# Designing a minibinder against a Myxococcus DNA topoisomerase

The target is a DNA topoisomerase (ATP-hydrolyzing) from Myxococcus, possibly a single domain of it.

Target sequence: MDQEFTPDDLRRMIRRRPGMYVGNRDEFGLSMFLEHLLVLGFNAGRLGRVRNISVDLLADGACRLSLDGSPWPLPPWTAPLASLESWLTVDAFVSKSVIVPDVLGIPSGIHCRDSEVCLGAINVLSSRFDVVAWSKGQTWRRRYREGGAEEDVLPLSTGDVSESGLCITATPDASLFESPGRFSWDGLHERVHALSAFHAGVSWTLRDEASGTEARFFREHGLADLCTELAGDSLIQEPWTFEGQVEDVRLQVALGWRYRLSPGLSSWVNLQRCRVGGPHHRGFLVGMRRAFVSRLRHLGRERDAQTFSDGALLEHLTGVLDLRIAPDVLGNPHKQVFAPPEVEAPVARLAEDWMTRALTGDPKLEATLFRFAGCEPAGGNGR

Starting minibinder: MSDDEENKEFLDELIRQYRHFLRVIKEQKEEHKDDPENQKILSSVKRRKLRYFKRLFNKFLEFIR

Co-folded model of the target and the binder:
């Protein structure tokens, strides 16, 4: 009790148990190391501060995140890296000045809270952590080793660069990770393939320096573009899309209906795949069922309401379900990710309300979807 | 050092970090007791940090399981 807890204490704790901060010390741990940089770029884009994100896997084993803006304020007349240092190091969690949240600069949002600890922890777990930031003709550079700053401020050469930007280069400390520790290109590509869809209109460019491989993602319509890509060439029409919120539960959905059978609804919580579904997945299906059954009953089709088959209907659906909630519900990344049980009811209400409007607004598609669900028009065969 | 001794030492450090935070927030709330806007900010910070500590303790328990 009696000793003050210091930034050095926290840096030492992080280096003693890296797995508490990146899940493990293996390739998964390296993917989580990289994930924290990807989420930083994603949030900068979501906040409208960045339109172009680059991620480079360098030949020497480092990764580099490059942004044409900053998720944080970059004040031109103060030591701008001092403000950045509160987000780049663990000092903000220990310093008596850490109590002033506005200095931390990230607007409220589910994903910003997950970043509060992990970027400083990523810095501590790096043998090299180099930051270049620029704004309004001013450029700052700071180098860190094991989370401790090495003083070296160098100007950025001018050229055809954005008005502001941020570039972070990080090398995982080889002594803390299992050998051989290299970032996975396939892992990065697969992650950004999905991540780029969760906020529209941001360009992602990926490069692997060792192989020369590049990839680019741009989703003008967000989840709808991902849904169209997953559905292939057999969509009945453009995907149905929805965004809605009840209390602290925010839902975004894209549904692509197909004549041919298509696998399933992919469910996500706070940008993480829920491979086994969970409460929000169940809530969505419950709300969907309620909407369809209620429509059938309103149309006088009680027998069809009793024979309605969720399973048959879902065979014609390709879709993406993205739930955003407070970040304290995310578990160990090696384990199944689930939303908390209390989201099921709000998600069901959002889904029911939305689906009812979508069905009512498109009678031709509604009739087709009823047929997919095993419901025949009452007049068709006297049933 | 045995795994049990190392785990206990690490847990003690987690508790020290938690107690340090509680002390800092208490001192900050007293220092700004006549400032309602800062009291709102400090309460928000407290809630976020308590969620952070809950996650951290849960991760530790899973890690030593």
């Amino acid at each position: 009790m009696d000793q003050e807890f210091t930034p050095d204490d926290l840096r030492r704790m992080i280096r003693r148990r890296p797995g508490m901060y990146v899940g493990n010390r293996d390739e998964f741990g390296l993917s989580m190391f990289l994930e924290h940089l990807l989420v930083l770029g994603f949030n900068a884009g979501r906040l409208g501060r960045v339109r172009n994100i680059s991620v480079d896997l360098l030949a020497d084993g480092a990764c580099r995140l490059s942004l044409d803006g900053s998720p944080w304020p970059l004040p031109p007349w103060t030591a701008p890296l001092a403000s950045l240092e509160s987000w780049l190091t663990v000092d903000a969690f220990v310093s008596k000045s850490v109590i002033v949240p506005d200095v931390l600069g990230i607007p409220s949002g589910i994903h910003c809270r997950d970043s509060e600890v992990c970027l400083g922890a990523i810095n501590v777990l790096s043998s090299r952590f180099d930051v270049v930031a620029w704004s309004k003709g001013q450029t700052w550079r700071r180098r860190y080793r094991e989370g401790g700053a090495e003083e070296d401020v160098l100007p950025l050469s001018t050229g055809d660069v954005s008005e502001s930007g941020l570039c972070i280069t990080a090398t995982p400390d080889a002594s803390l990770f299992e050998s051989p520790g290299r970032f996975s290109w396939d892992g990065l590509h697969e992650r950004v393939h999905a991540l780029s869809a969760f906020h529209a209109g941001v360009s992602w460019t990926l490069r692997d320096e060792a192989s020369g491989t590049e990839a680019r993602f741009f989703r003008e319509h967000g989840l709808a573009d991902l849904c169209t890509e997953l559905a292939g060439d057999s969509l009945i029409q453009e995907p149905w899309t929805f965004e809605g919120q009840v209390e602290d539960v925010r839902l975004q959905v894209a549904l692509g209906w197909r004549y041919r059978l298509s696998p399933g609804l992919s469910s996500w919580v706070n940008l993480q795949r829920c491979r086994v579904g969970g409460p929000h997945h169940r809530g969505f299906l419950v709300g969907m069922r309620r909407a369809f059954v209620s429509r059938l009953r309103h149309l006088g089709r009680e027998r069809d309401a009793q024979t309605f088959s969720d399973g048959a209907l879902l065979e014609h659906l390709t879709g993406v379900l993205d739930l955003r909630i407070a970040p304290d519900v995310l578990g160990n990344p090696h384990k199944q990710v689930f939303a908390p049980p209390e989201v099921e009811a709000p998600v069901a209400r959002l889904a029911e309300d939305w689906m009812t409007r979508a069905l009512t607004g498109d009678p031709k598609l509604e009739a087709t979807l009823f047929r997919f669900a095993g419901c025949e028009p009452a007049g068709g065969n006297g049933r | 050092m045995s795994d049990d001794e190392e785990n206990k030492e690490f847990l003690d450090e987690l508790i020290r970090q938690y107690r340090h935070f509680l002390r800092v927030i208490k001192e900050q709330k007293e220092e700004h007791k006549d400032d309602p806007e800062n009291q709102k900010i400090l309460s928000s910070v407290k809630r976020r940090k308590l969620r952070y500590f809950k996650r951290l303790f849960n991760k530790f328990l899973e890690f030593i399981r």

All structures and binding outcomes here are computed, so however reasonable they look, they remain unmeasured predictions.

## Contacts along the binder's two helices

Trial 1 changes E to W at position 13 and R to L at position 23, both in helix 1. It scores far below the starting design. Binder E13 lies against target M13 and forms a salt bridge with target R16, while binder R23 only grazes target E4. Tryptophan removes a charge and adds bulk, but the variant has no reliable pose to show which edit matters.

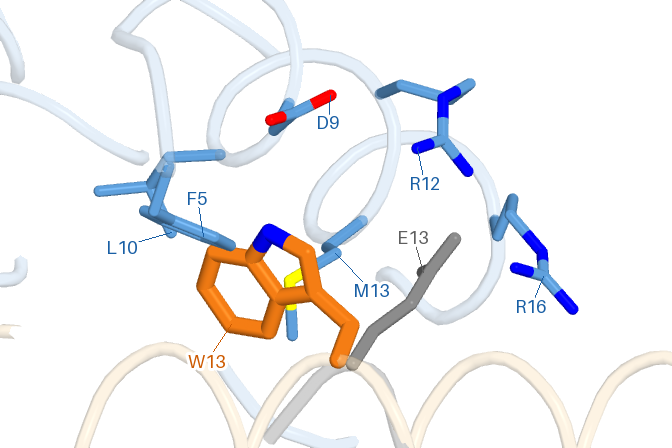
E to W at position 13, overlaid on the earlier pose near target D9, M13 and R16, with the old side chain gray, the new one orange and target residues blue. Dashes in these pictures mark polar contacts in a single prediction; the text follows the consensus of the predictions, so the two can differ.

In trial 2, helix 2 receives K to V at position 49 and Y to V at position 52. The pair scores far below the starting design. Originally, binder K49 rests on target F93 and binder Y52 on target V117. The new complex cannot be placed with confidence, perhaps because valine is too short to reach these partners and is less suited to a helix.

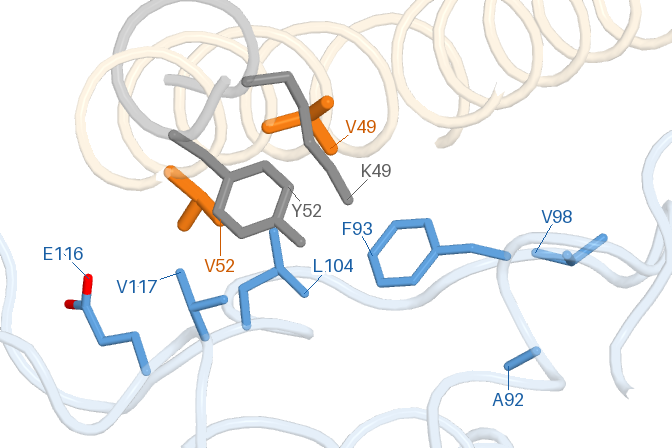
K to V at position 49 and Y to V at position 52, with target F93, E116 and V117.

Trial 3, F to L at position 10 with V to E at position 45, also scores far below the start. Binder F10 spreads across target M13, R16, R17 and M20, and binder V45 touches target P101. Leucine offers less surface than an aromatic ring, and glutamate brings charge to a nonpolar contact. Either could explain why no dependable pose emerges.

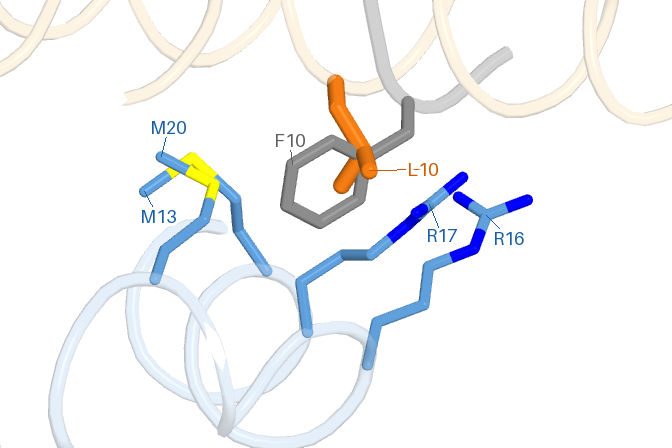
F to L at position 10, beside target M13, R16, R17 and M20.

Trial 4 combines E to Q at position 6, F to Q at position 10, R to E at position 48 and R to H at position 65. It scores far below the start, and its placement is uncertain. Binder E6 and R65 have little or no target contact to lose. More plausible causes are the missing ring at position 10 and the charge reversal at binder R48, whose salt bridge with target E116 could become a repulsion.

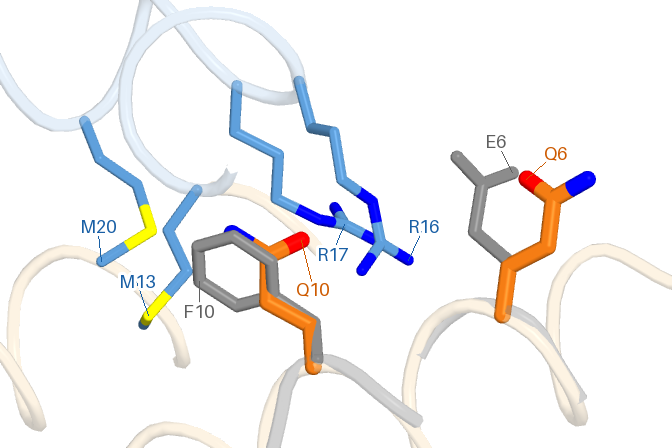
F to Q at position 10 and E to Q at position 6, overlaid on the earlier pose by target M13, R16, R17 and M20.

## Around the target's M20

With K to M at position 59 and F to P at position 63, trial 5 scores far below the starting design. Near the end of helix 2, binder K59 brushes target M20, and binder F63 covers target G19 and M20. Proline removes the aromatic ring and cannot donate a helical backbone hydrogen bond. That may account for the unresolved pose, although the methionine is not tested alone.

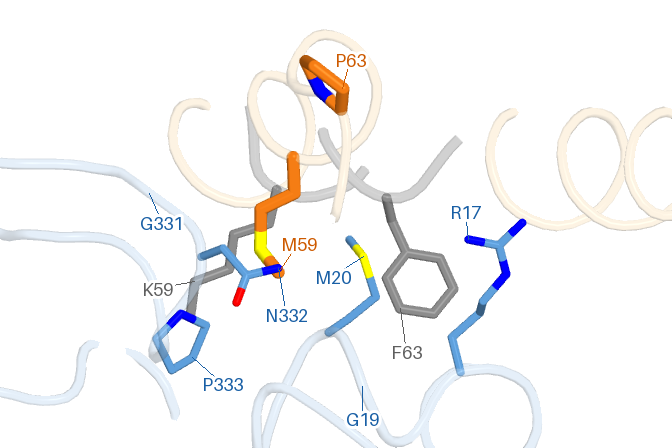
K to M at position 59 and F to P at position 63, near target G19 and M20.

Trial 6 makes F to L at position 10, R to N at position 23, R to H at position 51 and E to K at position 62. Again the variant scores far below the start, without a trustworthy pose. Binder R23 and E62 are peripheral, while binder R51 pairs with target D328 but sits near the like charge of target R113. Every variant so far with a smaller residue at position 10 has fared badly, which suggests that its broad contact matters, though other edits are always present.

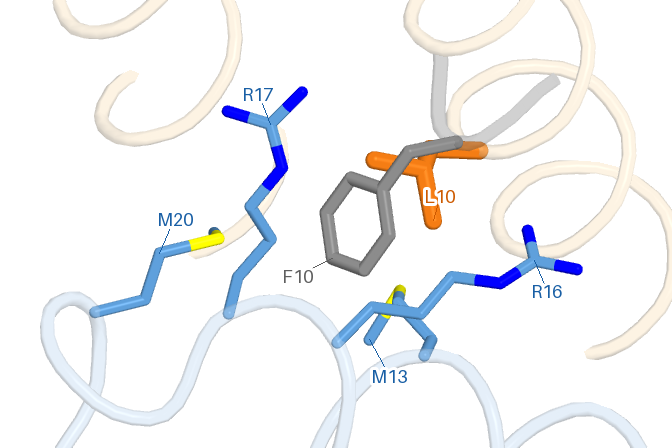
F to L at position 10, facing target M13, R16, R17 and M20.

## Near the target's F93, I99 and E116

Trial 7 pairs E to N at position 13 with Q to M at position 28 and scores far below the start. Asparagine gives up the charge that binder E13 offers target R16, whereas methionine would seem compatible with target I99, the partner of binder Q28. The variant has no convincing pose, and the old contacts do not settle why.

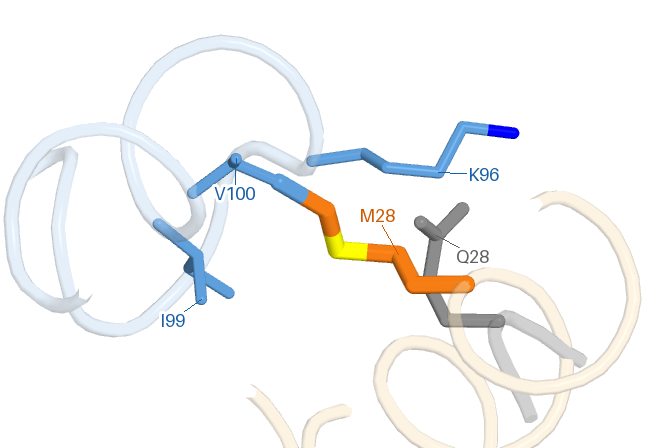
Q to M at position 28, with target K96, I99 and V100.

Trial 8 introduces K to R at position 49 and L to M at position 56. It scores above the start, and both edits are carried forward. Binder R49 keeps lysine's contact with target F93, adding a hydrogen bond to that residue's backbone and a salt bridge with target E116. Arginine's broad guanidinium group can serve several acceptors at once, a likely advantage here. Binder M56 lies against target M20 and Y21 as leucine did, so its share of the gain is unclear.

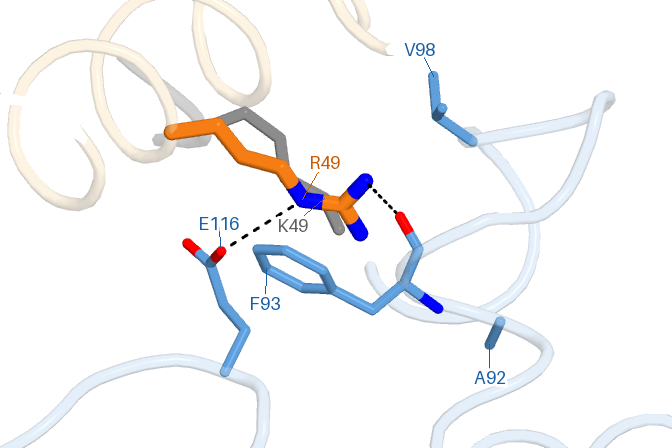
K to R at position 49, among target A92, F93, V98 and E116.

The edits in trial 9 are N to L at position 7, E to A at position 13, N to D at position 38 and R to K at position 48. Together they score far below the best design so far. Leucine cannot make binder N7's side-chain hydrogen bond to target R17, alanine trims the contact with target M13, and aspartate puts a charge by target I99. Lysine may also span target D102 and E116 less well than binder R48 does. Without a reliable pose, these remain possibilities.

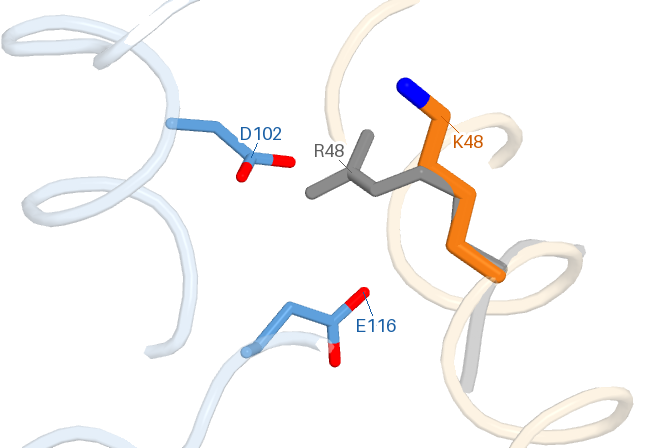
R to K at position 48, overlaid on the earlier pose beside target D102 and E116.

## The target's N-terminal region

Trial 10, F to W at position 10 and Q to H at position 17, scores above the best design so far, and both edits stay. Binder W10 retains the packing on target M13, R17 and M20 and adds a hydrogen bond to the backbone of target M13, something an indole NH can do and phenylalanine's ring cannot. Binder H17 extends glutamine's contact with target F5 to target L10 and F93. Both rings appear to fit this surface more fully, but their contributions cannot be separated.

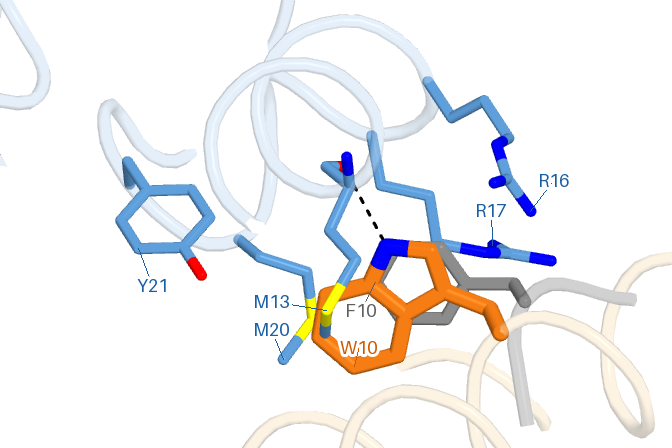
F to W at position 10, against target M13, R17, M20 and Y21.

Trial 11 tests E to L at position 13 and R to A at position 51. It scores about level with the best design so far and is not kept. By now, binder E13 has no salt bridge with target R16 and sits near the like charge of target D9. Leucine packs on target D9 and M13, while binder A51 still touches target D328. Neither original charge seems essential in this design.

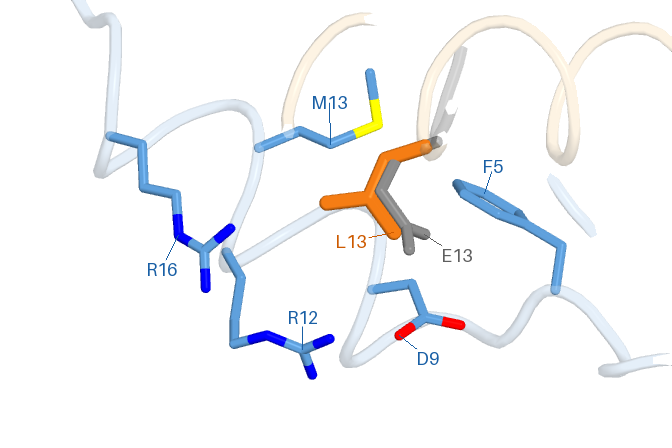
E to L at position 13, near target D9, R12, M13 and R16.

In trial 12, N to D at position 7 comes with M to G at position 56, and the result scores far below the best design so far. Binder D7 turns a hydrogen bond with target R17 into a salt bridge, and binder E6 gains one with target R16. Binder G56, however, loses the packing on target M20 and Y21. The likely lesson is that exposed charge pairs do not make up for lost nonpolar contact and a more flexible helix.

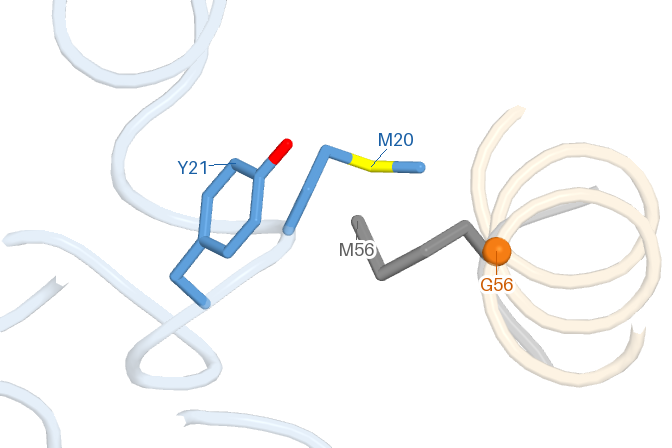
M to G at position 56, opposite target M20 and Y21.

## The target's F93 to I99 segment and the edges of the interface

Trial 13 brings together E to D at position 6, V to N at position 24, N to K at position 38 and R to A at position 51. It scores above the best design so far, and all four are retained. Where glutamate hardly reached target R17, binder D6 forms salt bridges with target R16 and R17. Binder N24 still touches target K96 and adds a hydrogen bond to the backbone of target S95. Binder K38 keeps the contact with target I99, binder A51 loses its hold on target D328, and binder F21 and I25 settle on target V98. The new polar contacts plausibly help, though no edit is isolated.

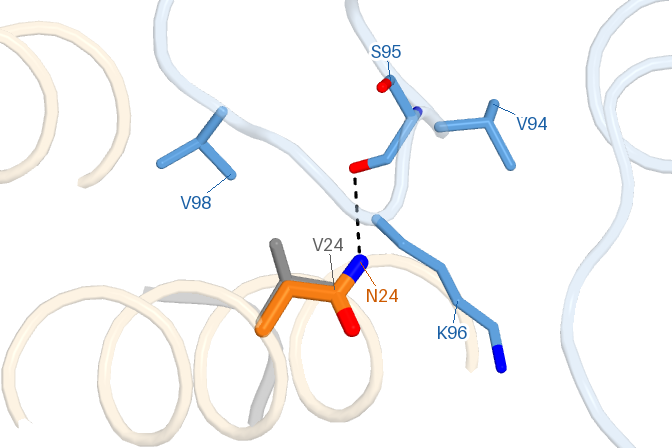
V to N at position 24, alongside target V94, S95, K96 and V98.

Trial 14 changes R to K at position 16 and F to Q at position 21. It scores roughly even with the best design so far, which stands. Binder K16 stays on target F5 but lacks arginine's salt bridge with target D9 and hydrogen bond to the backbone of target E4. Binder Q21 trades packing on target V98 for a hydrogen bond to the backbone of target F93. These losses may be offset by gains, including a salt bridge from binder E27 to target K96.

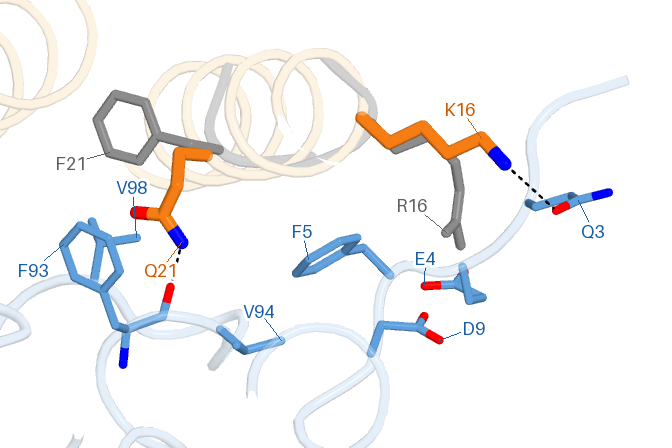
R to K at position 16 and F to Q at position 21, with target E4, F5, D9, F93 and V98.

Trial 15, E to K at position 13 and L to P at position 42, scores below the best design so far and is set aside. Binder K13 still touches target M13 but merely swaps one like-charged neighbor, target D9, for another, target R12. Binder P42 loses leucine's contact with target I99, and binder F21 and I25 come away from target V98. Proline may distort helix 2 and loosen this end of the interface.

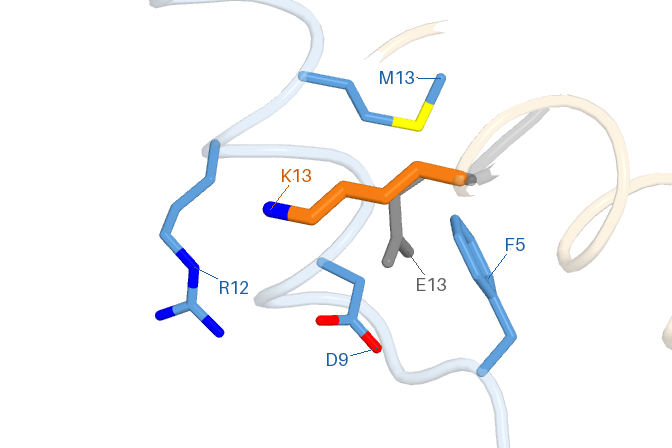
E to K at position 13, near target D9, R12 and M13.

## The resulting complex

The best design overall comes from trial 13 and includes the edits of trials 8 and 10. It scores far above the start, with a confidently predicted interface.

Final minibinder: MSDDEDNKEWLDELIRHYRHFLRNIKEQKEEHKDDPEKQKILSSVKRRRLAYFKRMFNKFLEFIR

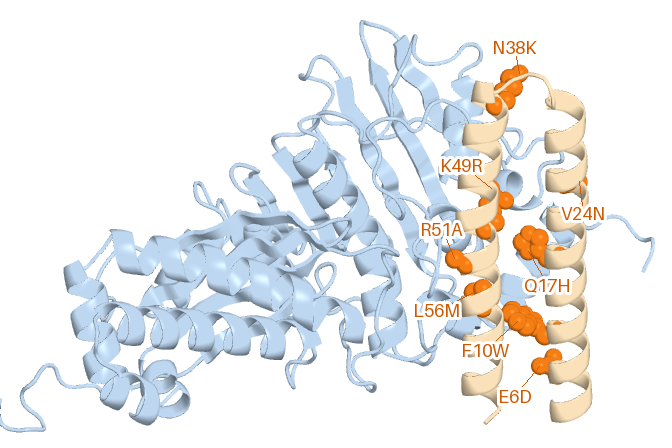
The whole final complex, with the target pale blue, the binder pale orange and side chains that differ from the start shown as orange spheres.

## What this target wants from a binder

The predictions favor broad coverage of the target surface around M13, R17, M20 and Y21. The binder supplies it with a large aromatic at position 10, preferably tryptophan, and nonpolar bulk at 56, 60 and 63. Binder H17 and H20 meet target F5, binder R49 and Y52 rest on target F93, and binder I25, L42 and V45 contact target V98 or I99.

Around this packing, the models favor well-placed polar groups: an acid at binder position 6 for target R16 and R17, and asparagine at 24 for the backbone of target S95. Position 51 needs no long side chain.

The predictions argue against shrinking positions 10, 49, 52 or 56, putting proline or glycine into the contacting helix 2 positions, and sacrificing packing for salt bridges. Because every trial combines edits, these preferences are inferences about predicted binding.